# Mutating a nanobody against ribosomal protein uS17

The target was uS17, a protein of the small ribosomal subunit, from the Patescibacteria group.

Target sequence: MTTTNSSKRTDVRRSLIGTVTSNAMAKTIVVRVERMVQHPKYGKTYMVSKKYKAHDAEGKARLGDVVEIQETRPLSADKRWRYIKTITENK

The binder was a 119-residue nanobody (VHH).

Starting sequence: EVQLVESGGGVVQPGGSLRLSCAASGSISSLQFMAWYRQAPGKQRELVALILLSGVTNSADSVKGRFTISRVNAKDTVYLQMNSLRPEDTALYYCYMADNVGLRLLSYWGQGTLVTVSS

Predicted starting complex, target first:
Amino acid sequence: MTTTNSSKRTDVRRSLIGTVTSNAMAKTIVVRVERMVQHPKYGKTYMVSKKYKAHDAEGKARLGDVVEIQETRPLSADKRWRYIKTITENK
Amino acid sequence: EVQLVESGGGVVQPGGSLRLSCAASGSISSLQFMAWYRQAPGKQRELVALILLSGVTNSADSVKGRFTISRVNAKDTVYLQMNSLRPEDTALYYCYMADNVGLRLLSYWGQGTLVTVSS
Repeated sequence: MTTTNSSKRTDVRRSLIGTVTSNAMAKTIVVRVERMVQHPKYGKTYMVSKKYKAHDAEGKARLGDVVEIQETRPLSADKRWRYIKTITENK
Repeated sequence: EVQLVESGGGVVQPGGSLRLSCAASGSISSLQFMAWYRQAPGKQRELVALILLSGVTNSADSVKGRFTISRVNAKDTVYLQMNSLRPEDTALYYCYMADNVGLRLLSYWGQGTLVTVSS
């Protein structure tokens, strides 16, 4: 019996959710994306994070916001992401 | 494959409380983002509250101070404590979980649990 997939959508565009840690550059935000990983040798879990530069053409994202960013064609050597939306504001 | 199972919905009087829970099962790596959404009849689905892996939380202005989101990472479970319920909180509540795997956001939705607030 074929199990029905609750979502058939395959998003070909990469998307990430994280926290804005910098909006000091014009039209550019830095978003911290966190993952929990298990140490292969010691077995303990720990959090790792990576920062991504994203284009924010309208300057909508503010420091501390939880945002979604999406992969886009390269805007520069290290800017391959763009701001999509603020999920929640940091108040 | 990941499956989300919600529970805790029901009928409650105004001012009452409910606690929703949602557990993920299956081939799970690391759920970065957990959230509750709701959809009332004739309205768009809206975010109620979210919680990140770091423990950062946020919620919609309409529920701030009344709803509290929490998670237990060892069980891949998210909870929504709903206090001081109002008739406008009546909706189908959906669990949402997302994982940042290989620079992809893999999204999972529950089927929803109904909350009805009426006297």

The site on the target combined several β-strands with loops near both ends of the chain, V12 to R14 and E89 to K91. Numbering here runs sequentially along each chain and follows no antibody scheme.

All structures and binding outcomes were computed, and none was measured. Each design was compared with the parent sequence, meaning the best one up to that point. Mutated positions always belong to the nanobody.

## Design 1: L53->Y/N100->R

The starting nanobody had no reliable modelled pose, so L53 in CDR2 and N100 in CDR3 had no known partners. When introduced into this binder, L53->Y/N100->R impaired predicted binding. The variant could not be placed reliably either, leaving no contacts to explain the drop.

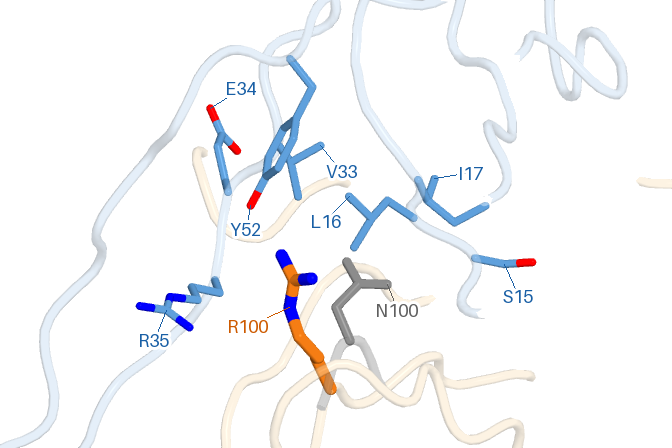
N100->R near target S15, L16 and R35, with the old side chain gray, the new one orange and target residues blue. These views use one predicted model apiece and draw its polar contacts as dashes; some don't hold up in repeat predictions, and the text doesn't count them.

## Design 2: S30->V/L52->Y

S30 in CDR1 and L52 in CDR2 likewise had no assignable contacts. Per the model, S30->V/L52->Y probably lowered affinity. The pose remained uncertain, so the cause was unclear.

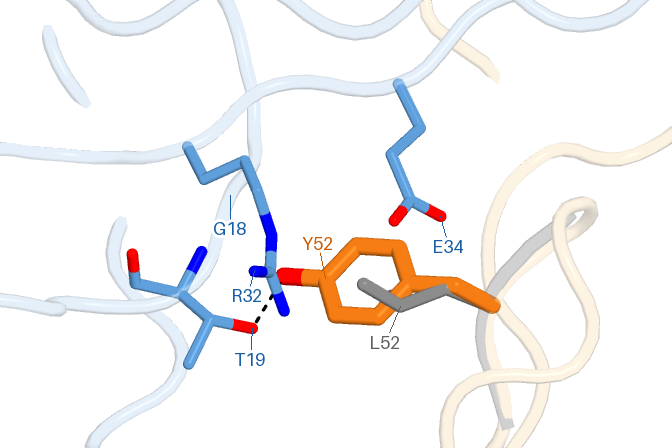
L52->Y near target T19, R32 and E34, with the old binder overlaid on the new pose.

## Design 3: L52->Y/L103->G

This time the tyrosine came with removal of a CDR3 side chain, L103, whose partners were also unknown. When L52->Y/L103->G was introduced into the parent sequence, predicted binding declined, again without a dependable pose. Tyrosine at 52 was common to two declines but was never tested alone.

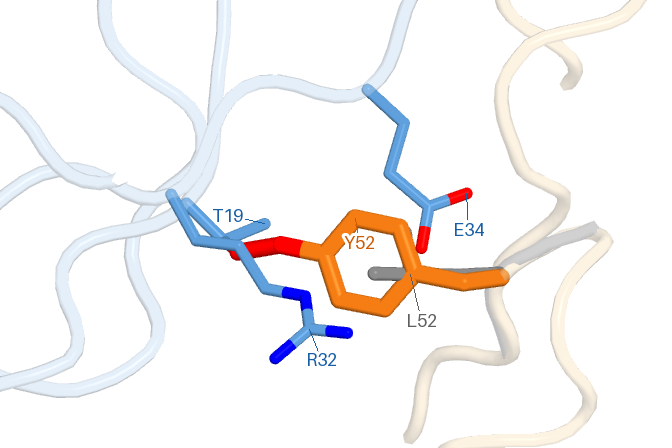
L52->Y beside target T19, R32 and E34, with the old binder superimposed on the new pose.

## Design 4: N58->R/G102->N

Neither N58 in CDR2 nor G102 in CDR3 had defined contacts yet. With N58->R/G102->N applied, binding was expected to go up, and this became the parent sequence.

A credible pose now emerged. R58 hydrogen-bonded to the backbone of target G64 and lay against target T88 and N90, while N102 only grazed target R14. Arginine can reach a backbone carbonyl while its long stem covers neighboring residues. That made R58 the likelier contributor, though the two mutations were not separated.

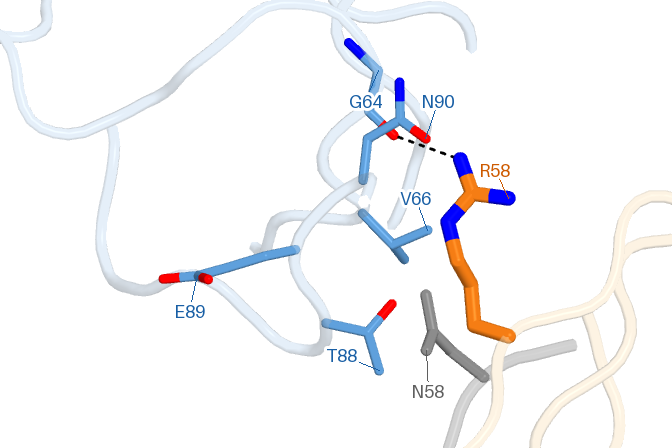
N58->R with target G64, V66, T88, E89 and N90.

## Design 5: L103->V/L105->V

In CDR3, L103 rested against target R14, L16 and W81, and L105 against target S15 and I17. Both made main-chain hydrogen bonds with target S15. For the L103->V/L105->V variant, computed affinity declined.

The model could no longer place the nanobody with confidence. Valine is shorter than leucine, so two at once may have left the loop short of its hydrophobic partners.

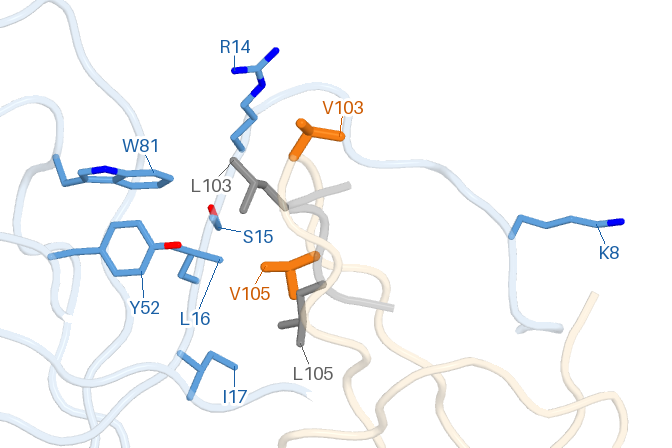
L103->V/L105->V with target R14, S15, L16, I17 and W81.

## Design 6: L103->I/S107->L

L103 still had those contacts, while S107 in CDR3 had no lasting ones. When introduced into this binder, L103->I/S107->L had essentially no effect on predicted binding, and the parent sequence was kept.

The pose shifted. I103 retained target L16 and W81 but lost R14 and the S15 bond, L105 picked up target L16, and L107 stayed out of the interface. A hydrophobic side chain of leucine's size apparently sufficed at 103.

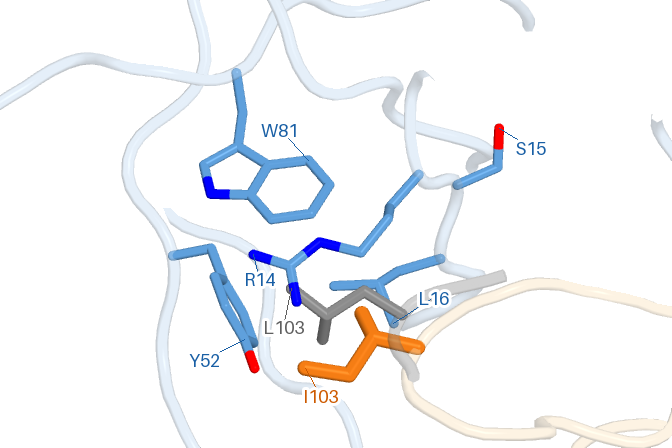
L103->I with target R14, S15, L16 and W81.

## Design 7: R104->Y/Y108->R

In CDR3, R104 leaned on target R14, and Y108 had no consistent partner. Per the model, R104->Y/Y108->R probably boosted affinity, so both mutations were carried forward.

Y104 spread across target V12, R13 and R14, while R108 made no persistent contact. R58 gained a hydrogen bond to the backbone of target E89 and N100 one to that of target S15, though L103 lost target L16. A neutral ring plausibly suited this arginine-rich loop better than another positive charge, but an indirect effect of R108 remained possible.

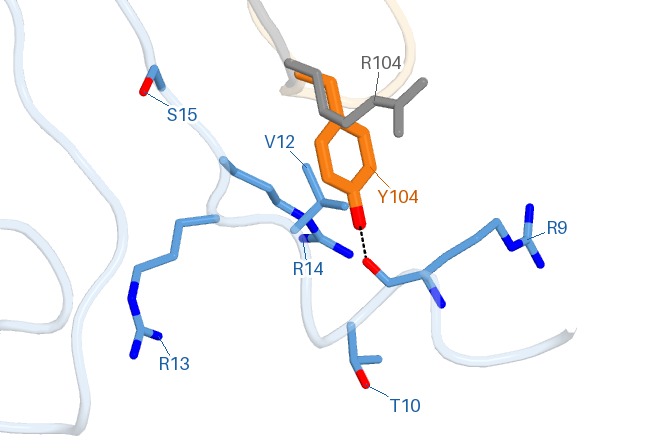
R104->Y with target V12, R13, R14 and S15.

## Design 8: Q32->N/Y104->R

Q32 in CDR1 hydrogen-bonded to the backbone of target I17 and touched target R35, while Y104 covered target V12 to R14. When Q32->N/Y104->R was introduced into the parent sequence, predicted binding held steady, and neither mutation was retained.

N32 bonded to the backbones of both target I17 and E34, whereas R104 only skimmed target D11 to S15. S54 gained a bond to target E34, and L103 regained target L16. Gains around 32 may have offset a loss at 104.

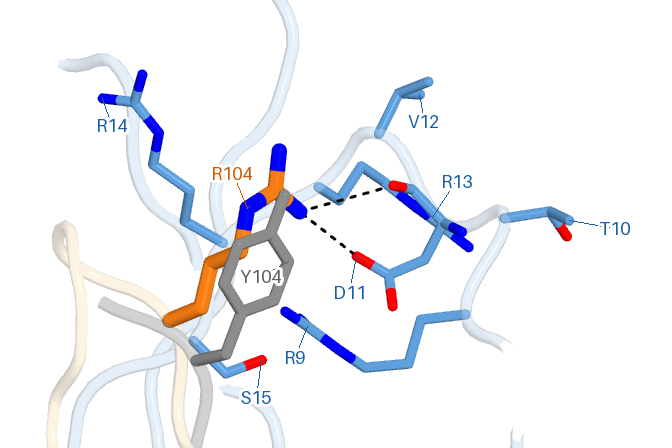
Y104->R with target residues D11 to S15.

## Design 9: F33->I/Y96->V

F33 in CDR1 sat against target I17, which Y96 in CDR3 brushed. With F33->I/Y96->V applied, binding was expected to go down.

I33 still met target I17, but V96 lost touch. Despite new contacts from L47 and S54, hydrogen bonds were lost from L31 to target M36, Q32 to target I17 and N100 to target S15. One or both rings may have helped position those loops.

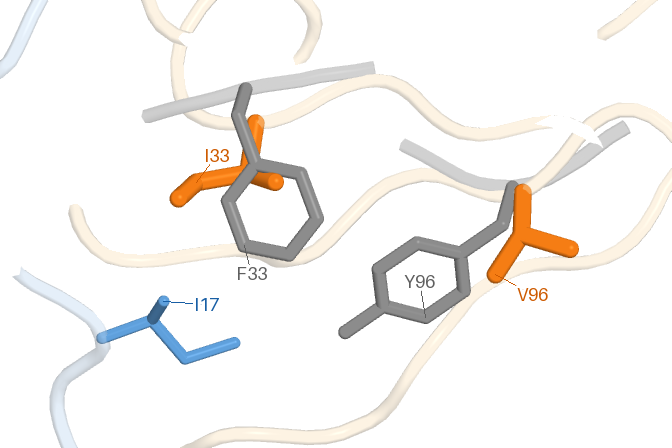
F33->I/Y96->V with target I17.

## Design 10: L31->F/N100->L

L31 in CDR1 paired main chain to main chain with target M36, and N100 bonded to the backbone of target S15. For the L31->F/N100->L variant, modelled affinity declined.

F31 had no stable contact, and R58 lost target N90. Meanwhile, L100 settled against target L16 and R35, and F33 reached target I87. The lost backbone pairing at 31 looked the more probable cost.

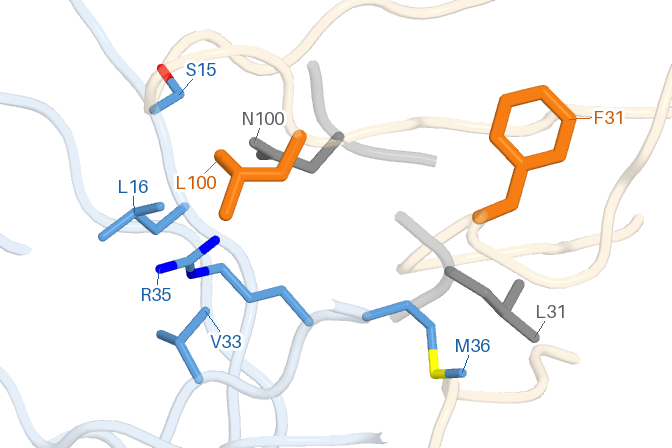
L31->F/N100->L with target S15, L16, R35 and M36.

## Design 11: Q32->N/N102->G

Q32 engaged target I17 and R35, while N102 made only glancing contact with target R14. When introduced into this binder, Q32->N/N102->G impaired predicted binding.

Here N32 merely grazed target E34 and R35, and the G102 backbone bonded to target R35. S30, F33 and N100 gained packing, but the bonds from L31 to target M36 and N100 to target S15 disappeared. Since N32 had been tolerated in design 8, a flexible glycine may have let the loops rearrange.

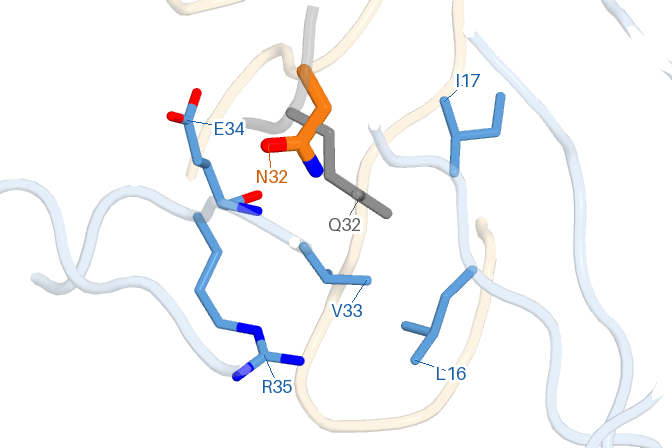
Q32->N with target L16, I17, E34 and R35.

## Design 12: S27->W/R58->Q

S27 in CDR1 lightly touched target Q38. R58 bonded to the backbones of target G64 and E89 and lay along target T88 and N90. Per the model, S27->W/R58->Q probably lowered affinity by a large margin.

W27 remained peripheral. Q58 kept target G64 and T88 and added V66, but lost E89 and N90. The L31, Q32 and N100 hydrogen bonds also went, although S54 gained one. Glutamine was perhaps too short to bridge the site, but the bulky tryptophan could have shared the blame.

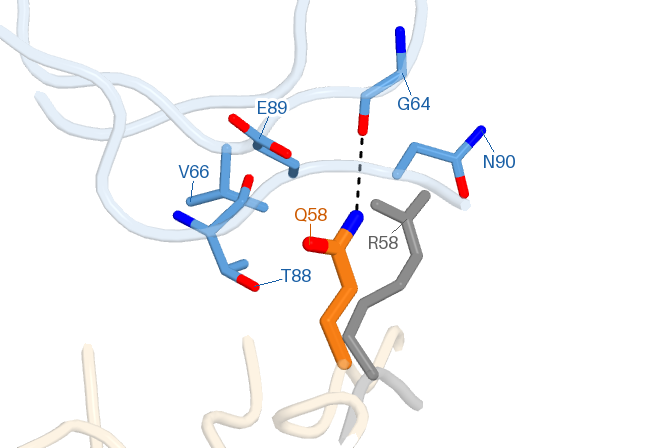
R58->Q with target G64, V66, T88, E89 and N90.

## Design 13: S54->T/Y104->H

S54 in CDR2 was in marginal contact with target E34, and Y104 lay over target V12 to R14. When S54->T/Y104->H was introduced into the parent sequence, predicted binding declined.

T54 behaved much like serine, but H104 only brushed target T10, and L53 lost target M47. The smaller, more polar ring probably could not cover the loop as tyrosine had.

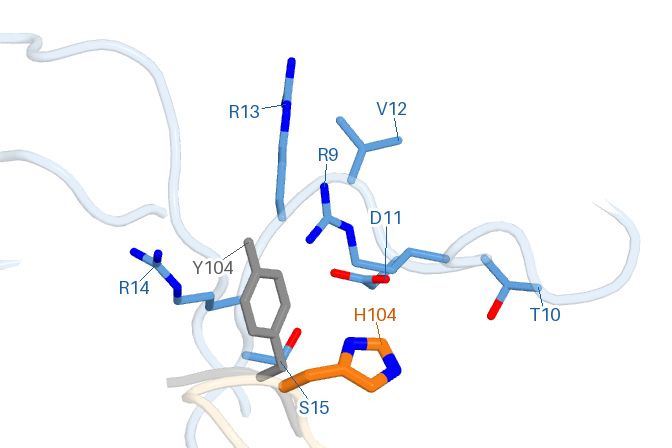
Y104->H with target T10, V12, R13 and R14.

## Design 14: L31->P/R58->P

L31 paired with the backbone of target M36, while R58 bridged target G64 and T88 to N90. With L31->P/R58->P applied, binding was expected to go down sharply.

No trustworthy pose remained. Proline lacks a backbone NH, restricts loop shape and has none of arginine's reach, so either mutation could have been disruptive.

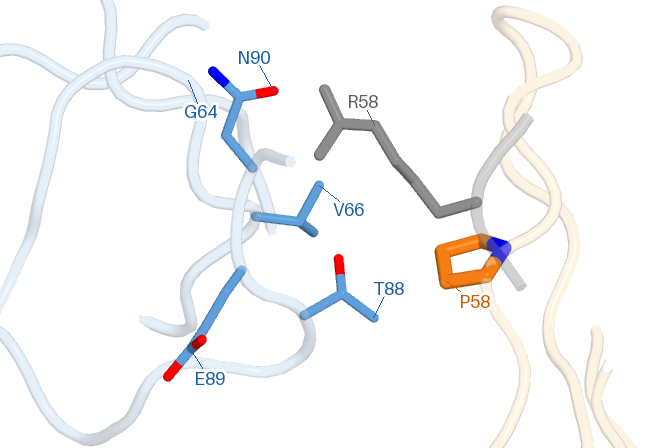
R58->P with target G64, T88, E89 and N90.

## Design 15: S30->W/L31->D

S30 hydrogen-bonded to target R35, next to L31's pairing with target M36. For the S30->W/L31->D variant, computed affinity declined.

W30 met target M36, and D31 touched target R35 and bonded to the M36 backbone. However, the pose shifted, costing the Q32 and N100 hydrogen bonds and L103's contact with target R14. The local gains seemingly came at the expense of the wider fit.

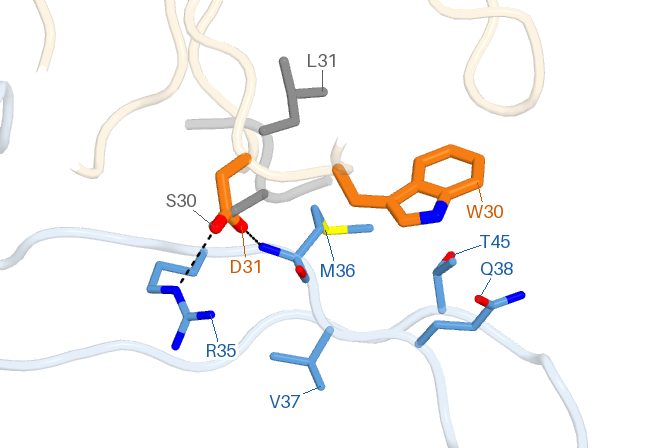
S30->W/L31->D with target R35, M36, V37 and Q38.

## Design 16: L103->G/Y104->E

L103 contacted target R14 and paired with the S15 backbone, while Y104 spanned target V12 to R14. When introduced into this binder, L103->G/Y104->E severely impaired predicted binding.

G103 only skimmed target R13 to S15, and E104 hardly reached target V12. R58 lost its bond to target E89, while S54 gained one to target E34. Glutamate formed no salt bridge with the nearby arginines, suggesting that charge could not replace the lost packing.

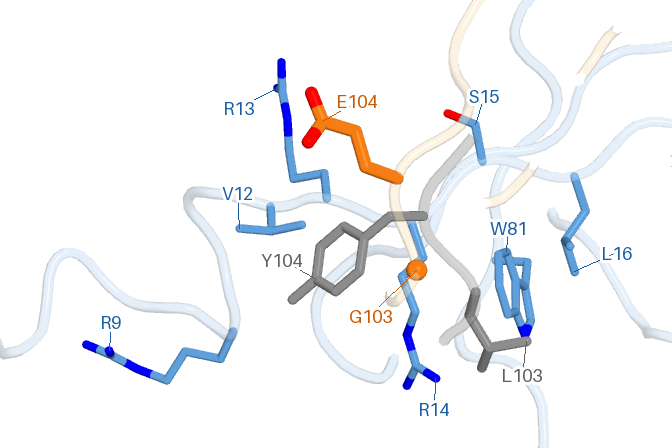
L103->G/Y104->E with target residues V12 to L16.

## Design 17: Q32->N/N100->L

Q32 bonded to the backbone of target I17 and touched target R35, while N100 bonded to the backbone of target S15. Per the model, Q32->N/N100->L probably boosted affinity greatly, and it became the parent sequence.

N32 bonded to the backbones of target I17 and E34, and L100 nestled against target L16 and R35. S30 and L31 added contacts with target M36, and L53 a bond to target E34. These apparently outweighed the losses of L52 against target V66, L103's bond to target S15 and L105 against target I17.

The shorter amide plausibly fitted between the two target strands, while leucine complemented L16 and the aliphatic stem of R35. Each had appeared earlier without an overall gain, so either they cooperated or their earlier partners masked the benefit.

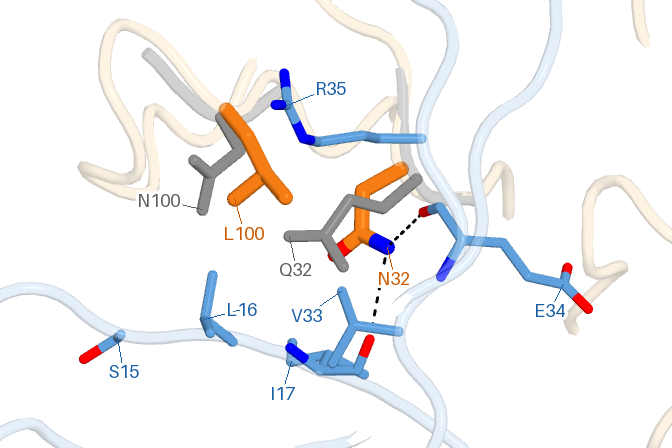
Q32->N/N100->L with target S15, L16, I17, E34 and R35.

## What the predictions favored

Design 17 was the best overall, carrying Q32->N/N58->R/N100->L/G102->N/R104->Y/Y108->R. Its predicted binding was far better than the start's, although the modelled interface was only moderately confident.

Final sequence: EVQLVESGGGVVQPGGSLRLSCAASGSISSLNFMAWYRQAPGKQRELVALILLSGVTRSADSVKGRFTISRVNAKDTVYLQMNSLRPEDTALYYCYMADLVNLYLLSRWGQGTLVTVSS

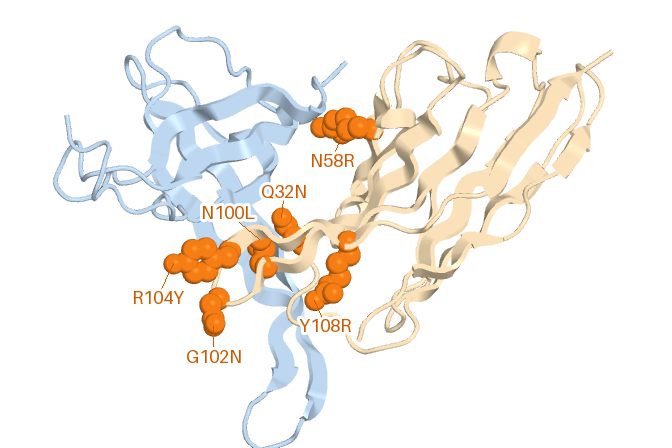
The whole final complex, with the target pale blue, the binder pale orange and side chains that differ from the start as orange spheres.

Because mutations came in pairs, preferences at single positions remained inferences. Along the target's strands, the predictions favored hydrogen bonds to exposed backbone: N32 to target I17 and E34, and S30 and L31 to target M36. Hydrophobic packing accompanied them, with F33 on target I17, L53 across target E34 to M36 and M47, and leucines at 100 and 103 on target L16 and R35.

Toward the target's N-terminus, they favored a large neutral ring, Y104, over V12 to R14, with L105 against target S15. At the C-terminal end, they favored a long hydrogen-bond donor, R58, bridging target G64 and N90. Nearby, the nanobody's L47 and L50 covered target T88, and its D61 formed a salt bridge with target K91.

The predictions argued against designs that replaced L31 or R58, put tryptophan at 27 or 30, removed the rings at 33 and 96, shortened the leucines at 103 and 105, restored glycine at 102, or put histidine or glutamate at 104. Above all, they disfavored gaining a local contact at the cost of backbone hydrogen bonds across several loops.